Engineer: A glutamate on a helix sits in the middle of this site on the bacterial protein called Pathogenicity locus, and our binder is a nanobody.

The target is: MKSDLLSIPGIGRTFVKDFARIGIHSISDLVGQDPSALYQSLCEVNAAEAHATSKNYLYVFRMAVYYANGGRDSTKLKWHVWKD

The starting nanobody is: QVQLVESGGGMVQPGGSLRLSCAASGFTISSAGMSWVRRAPGKGPEWVSSILSHGGRILYADSVKGRFTISRDNAKNTLYLQMNSLKPEDTALYYCAKISVDDDTFTIDWGQGTQVTVSS

Predicted structure:
Amino acid sequence: MKSDLLSIPGIGRTFVKDFARIGIHSISDLVGQDPSALYQSLCEVNAAEAHATSKNYLYVFRMAVYYANGGRDSTKLKWHVWKD
Amino acid sequence: QVQLVESGGGMVQPGGSLRLSCAASGFTISSAGMSWVRRAPGKGPEWVSSILSHGGRILYADSVKGRFTISRDNAKNTLYLQMNSLKPEDTALYYCAKISVDDDTFTIDWGQGTQVTVSS
């Protein structure tokens, strides 16, 4: 099974599974989303199963939403540049 | 003092329905991320459904989508889980959980749980 989320640079199958757990199944589901709200959502779902969530997920979500909203600047398609 | 008291569990045949309630006190349920979590015998916690703290977004685990409905009644400070089309694999102890997240850490306040048993 292939997801269009895999088209986002740096997004592998592990992130696709985590996206699905918070209701994000496609790039179109990311359009207009708030990255901090996505991160909070994953934190809550993971915490329910006794798992912490790396802050790196927030940075990945910022990059992924940028891409979904039409961003294509290659220097911004690296999750670590989205750190605070 | 945060307290969560679950009720509404029981025994039901496959295909049946149950409605779980979680009475909350010590905080306002509408201001918190609330979840239903279940533990089947010999297994760890499995997330079932949430009303998230930000924006009240509702999420379901894939295994329960279309069959379970989470809701809350803010006037009664109570969280609900309507469970329809129940299957034997839904058998578990069901917990209401208040989940607080601060940066990359979390705190969970649990209820005592209510048992749901689905068997012929």

How do they meet?

Analyst: Every structure and effect here is predicted, and none comes from measurement. Numbering runs sequentially along each chain, with no antibody scheme. That glutamate is target Glu44. The nanobody's CDR2 and CDR3 loops flank its helix, while framework residues Val37, Pro45 and Trp47 cover the helix's end.

Engineer: Take I29F/L52Q/I108V. In the binder, Ile29 has no steady contact, Leu52 lies against target Ser41 and Glu44, and Ile108 grazes target Ala47. Does binding survive intact?

Analyst: Yes, and it's predicted to improve, so this becomes the working design. Val108 rests on target Ala47, Gln52 only brushes Ser41, and Phe29 makes no lasting contact. Binder Ser53 loses its hydrogen bonds to Glu44, so the contacts don't readily explain the gain.

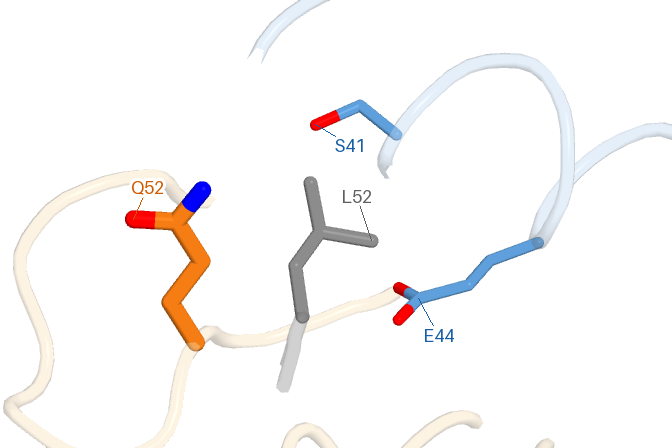
L52Q beside target Ser41 and Glu44, with the old side chain gray, the new one orange and target residues blue. These views use one predicted model apiece and draw its polar contacts as dashes; the discussion ignores those that don't recur across predictions.

Engineer: Binder Phe106 covers target Ala47, Ala50, His51 and Ala52. Give a verdict on F106M: tighter, looser, or the same?

Analyst: Looser, by prediction, so Phe106 stays. No reliable pose emerges. In this design, a flexible methionine may cover that patch less well than a flat ring.

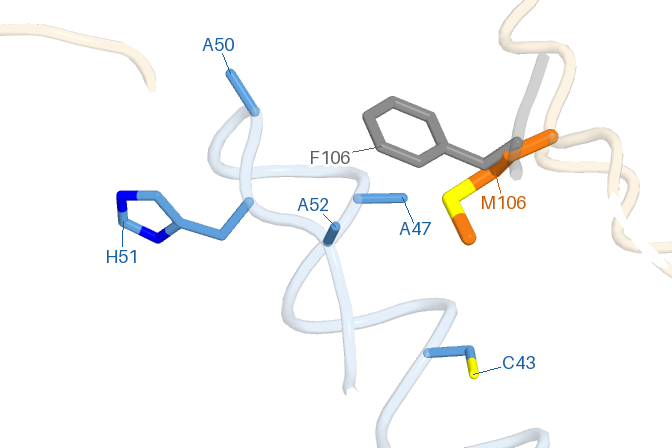
F106M with target Cys43, Ala47, Ala50, His51 and Ala52.

Engineer: Binder Arg57 hydrogen-bonds to target Gln33 and the Ile22 backbone, Phe106 covers that same patch, and Val108 meets target Ala47. Is the R57S/F106P/V108Y variant a stronger binder?

Analyst: No, it's predicted to be much weaker, and is dropped. It can't be placed with confidence. Losing arginine's reach, constraining CDR3 with proline or adding a bulky tyrosine could each contribute.

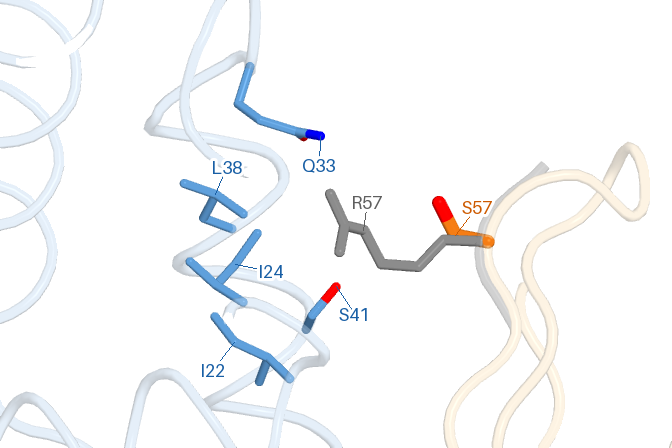
R57S, laid onto the earlier design's pose, near target Ile22, Gln33 and Ser41.

Engineer: Binder Thr107 has no steady partner on the target. What's the verdict on T107S?

Analyst: Neutral. Predicted binding is about unchanged, and the working design keeps threonine. Serine finds no partner either, so the missing methyl group probably matters little.

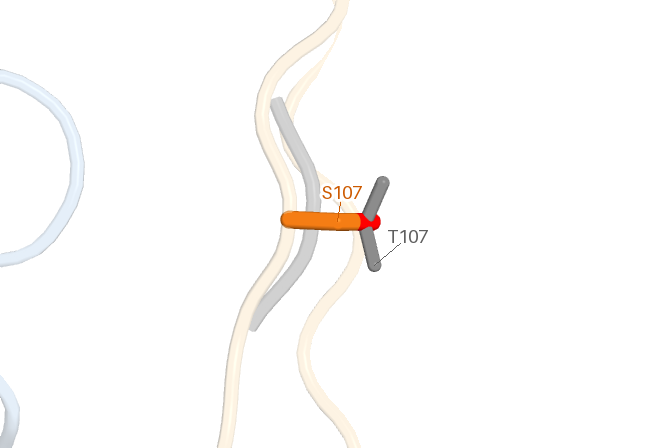
T107S, with no target residue close enough to draw.

Engineer: Binder Gly33, in CDR1, also lacks a steady contact. Is binding preserved in the G33S variant?

Analyst: Preserved and greatly improved in the prediction, so Ser33 joins the working design. It hydrogen-bonds to target Glu44, and binder Gln52 gains a hydrogen bond to the target's Ser41 backbone. A small hydroxyl probably suits this spot because it can donate to the carboxylate without crowding the helix.

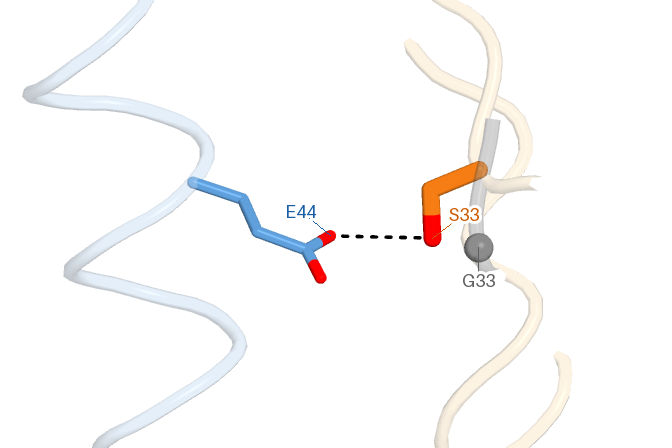
G33S beside target Glu44.

Engineer: Besides that Ser33 bond, binder Ile99 lies against target Glu44 and Ala48, and Phe106 now rests only on target Ala47. If S33W/I99T/F106L were the only difference, would binding remain the same?

Analyst: No, it's expected to fall sharply, and the variant is set aside. Its pose is uncertain. Tryptophan may crowd the glutamate, and threonine offers less nonpolar surface, but the three effects can't be separated.

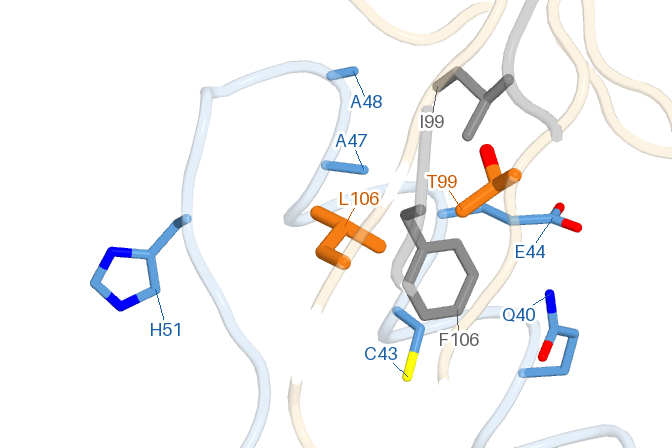
F106L and I99T near target Glu44, Ala47, Ala48 and His51.

Engineer: Does binding survive F106S intact, without the ring that rests on target Ala47?

Analyst: Yes, about intact as modelled, though the working design retains Phe106. Serine skims target Cys43 and Ala47, and binder Gln52 gains packing against Glu44. The ring touches less here than in the design where methionine hurts, which may be why it's dispensable.

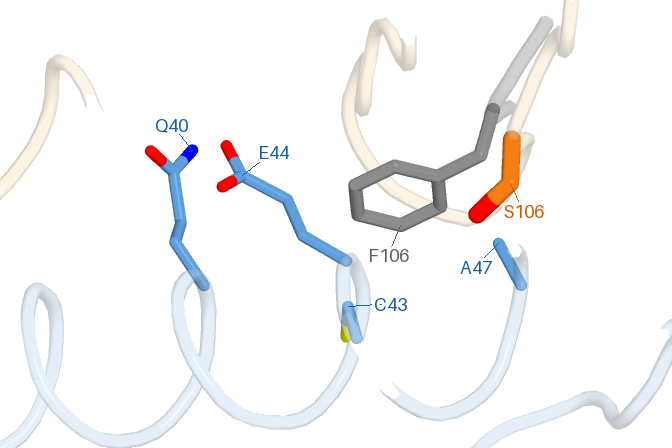
F106S with target Gln40, Cys43, Glu44 and Ala47.

Engineer: Binder His54 sits against target Ala37 and Gln40, Arg57 bonds to target Gln33, and Phe106 meets target Ala47. Is H54V/R57V/F106I tighter, looser, or the same?

Analyst: Far looser, by prediction, so it isn't kept. Ile106 still reaches Ala47, but neither valine holds a contact, and binder Gln52 loses its bond to the Ser41 backbone. That suggests the damage lies in CDR2, without singling out either change there.

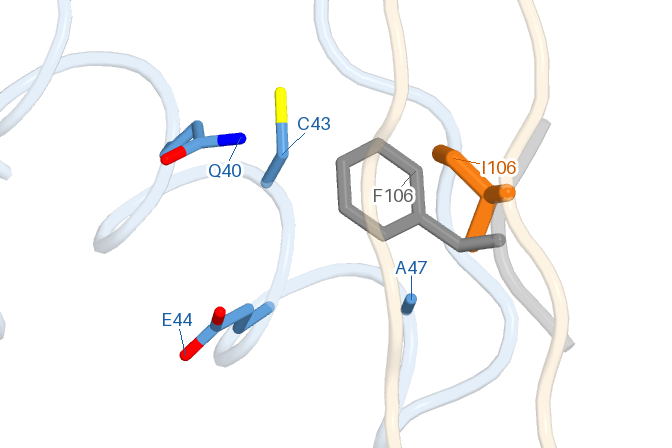
F106I with target Gln40, Cys43, Glu44 and Ala47.

Engineer: Binder Ser33 and Arg57 bond to target Glu44 and Gln33 respectively, and Leu59 leans on target Ile22. Is S33G/R57L/L59V a stronger binder?

Analyst: No, it's computed to be much weaker, and the working design stands. There's no dependable pose. Glycine and leucine can't make those side-chain hydrogen bonds, a plausible cost, and the shorter valine may add to it.

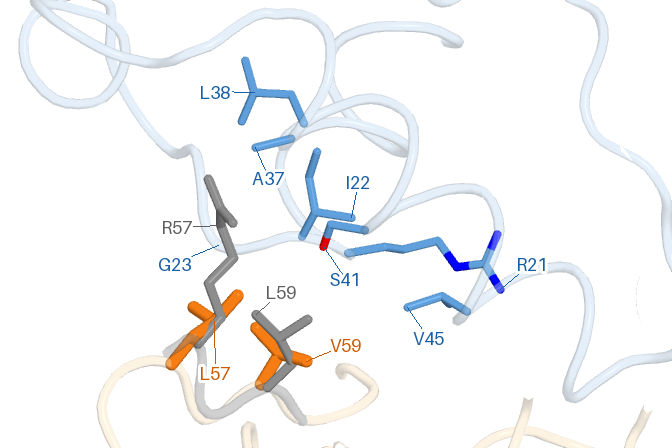
R57L and L59V, laid onto the earlier design's pose, near target Ile22, Leu38, Ser41 and Val45.

Engineer: Take S33Y on its own, replacing the binder serine that bonds to target Glu44. What's the verdict?

Analyst: Unfavourable, with far weaker predicted binding, so serine stays. The variant has no settled pose. Tyrosine also carries a hydroxyl, but its ring is probably too large for the space beside the glutamate.

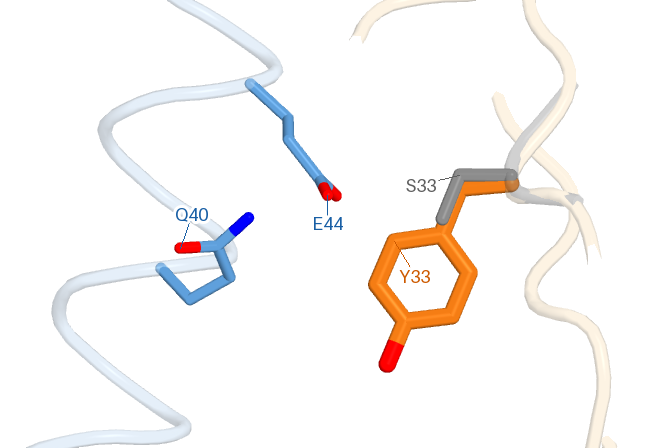
S33Y beside target Gln40 and Glu44.

Engineer: Binder Ser33 bonds to target Glu44, Leu59 rests on target Ile22, and Asp104 forms a salt bridge with target Lys55. Is binding preserved in the S33G/L59D/D104G variant?

Analyst: No, it's greatly reduced in the prediction, so none of these changes carries forward. The complex has no trustworthy geometry. The changes remove a hydrogen-bond donor and a salt-bridge partner and put charge in place of a nonpolar contact, any of which could hurt.

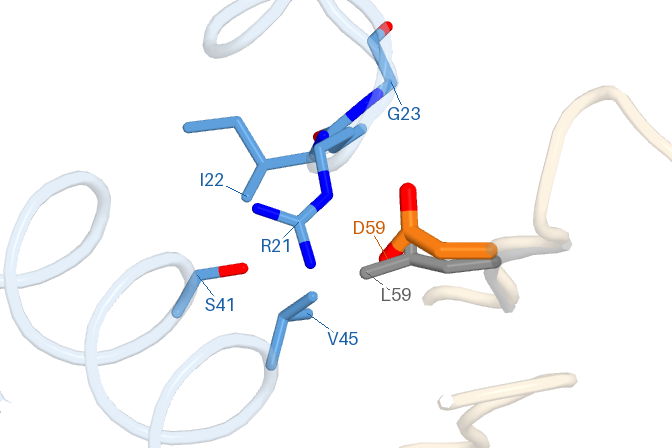
L59D, laid onto the earlier design's pose, near target Arg21, Ile22 and Gly23.

Engineer: Binder Ile99 contacts target Glu44 and Ala48, Val101 grazes target Gln40 and Glu44, and Asp104 pairs with target Lys55. With only I99N/V101L/D104S different, would binding remain the same?

Analyst: No, it's expected to drop steeply, and the variant is left behind. Its placement is unreliable. A polar asparagine may spoil the packing on the helix, though leucine's bulk or the lost charge could also matter.

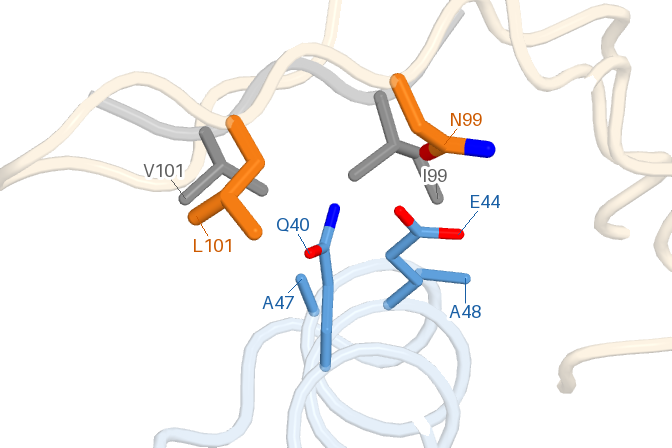
I99N and V101L, laid onto the earlier design's pose, near target Gln40, Glu44, Ala47 and Ala48.

Engineer: Binder Leu59 leans on target Ile22. Does binding survive L59N intact?

Analyst: No, it's predicted to weaken greatly, so leucine stays. Asn59 still meets Ile22 and adds a hydrogen bond to the target's Gly23 backbone, but binder Gln52 loses both its bond and its packing with Ser41. The new bond may come at the expense of how CDR2 sits.

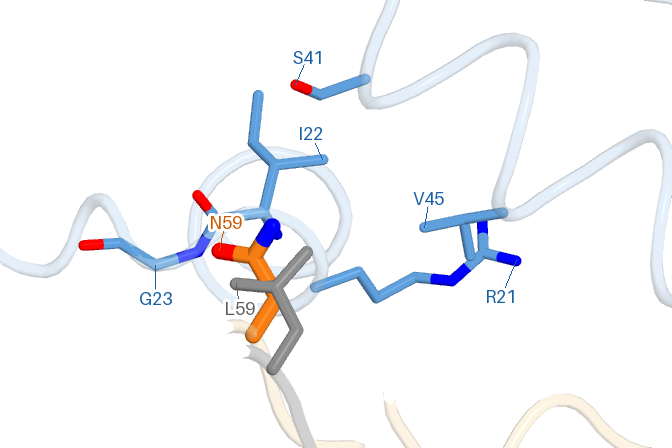
L59N with target Arg21, Ile22, Gly23, Ser41 and Val45.

Engineer: Binder His54 lies against target Ala37 and Gln40, while Asp102 and Thr105 in CDR3 have no steady contacts. Give a verdict on H54Y/D102Y/T105G.

Analyst: Tighter, as modelled, and it becomes the working design. Tyr54 hydrogen-bonds to target Asp34 and spreads over Ser36, Ala37 and Gln40. Binder Phe106 regains target Ala52, while Tyr102 and Gly105 find no lasting partners. Tyr54's longer reach is a plausible reason, but no variant isolates it.

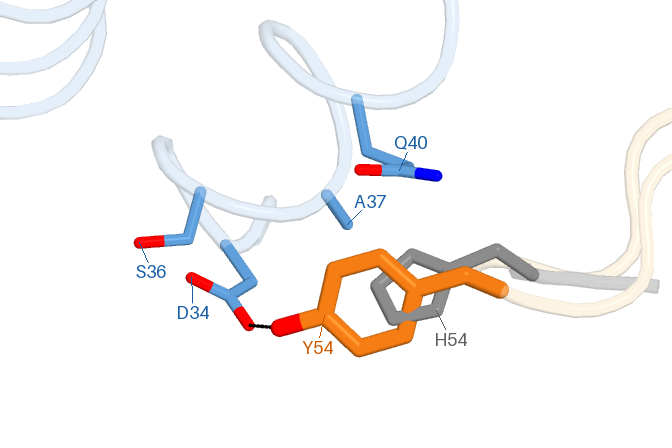
H54Y with target Asp34, Ser36, Ala37 and Gln40.

Engineer: Binder Ser31 has no steady target contact. Is the S31D variant a stronger binder?

Analyst: No, it's predicted to bind about as well, and isn't adopted. Aspartate doesn't engage the target either, which probably explains the tolerance.

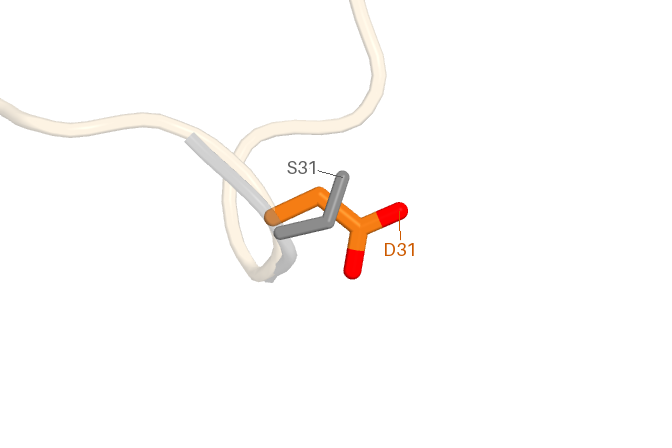
S31D, with no target residue close enough to draw.

Engineer: What's the verdict on L59P, replacing the binder leucine against target Ile22?

Analyst: Unfavourable, with weaker predicted binding, so Leu59 remains. Proline still touches Ile22, binder Ser50 gains a hydrogen bond to target Glu44, and Val108 settles against target Ala47. However, binder Pro45 and Trp47 lose their hold on target Glu49, including a backbone hydrogen bond. Proline may shift how the nanobody sits, pulling the framework away.

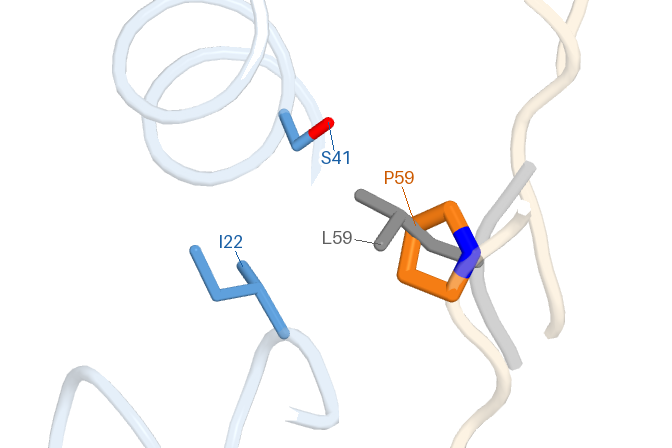
L59P near target Ile22 and Ser41, with the old binder laid onto the new pose.

Engineer: Which design comes out best overall?

Analyst: The one carrying I29F/G33S/L52Q/H54Y/D102Y/T105G/I108V. It's predicted to bind far better than the start, with moderate confidence in its interface.

Its sequence is: QVQLVESGGGMVQPGGSLRLSCAASGFTFSSASMSWVRRAPGKGPEWVSSIQSYGGRILYADSVKGRFTISRDNAKNTLYLQMNSLKPEDTALYYCAKISVYDDGFTVDWGQGTQVTVSS

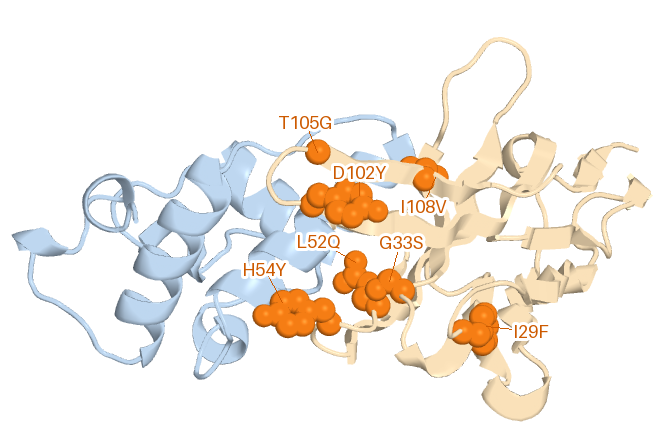
The whole final complex, with the target pale blue, the binder pale orange and side chains that differ from the start as orange spheres.

Engineer: So what does this target want from a binder?

Analyst: The predictions favor hydrogen-bond donors around target Glu44, most clearly a small serine at binder position 33. In the final design, binder Gln52 also bonds to target Glu44 and Ser41, Tyr54 reaches target Asp34, and Arg57 reaches target Gln33.

Around those bonds they favor nonpolar packing: binder Leu59 on target Ile22, Ile99 and Val101 along the helix, and framework Val37, Pro45 and Trp47 at target Ala48 and Glu49. Binder Phe106 covers the adjoining loop, though serine does about as well in a design with Ser33. The predictions weigh against a large ring at position 33, asparagine or proline at 59, and combinations that strip several contacts at once.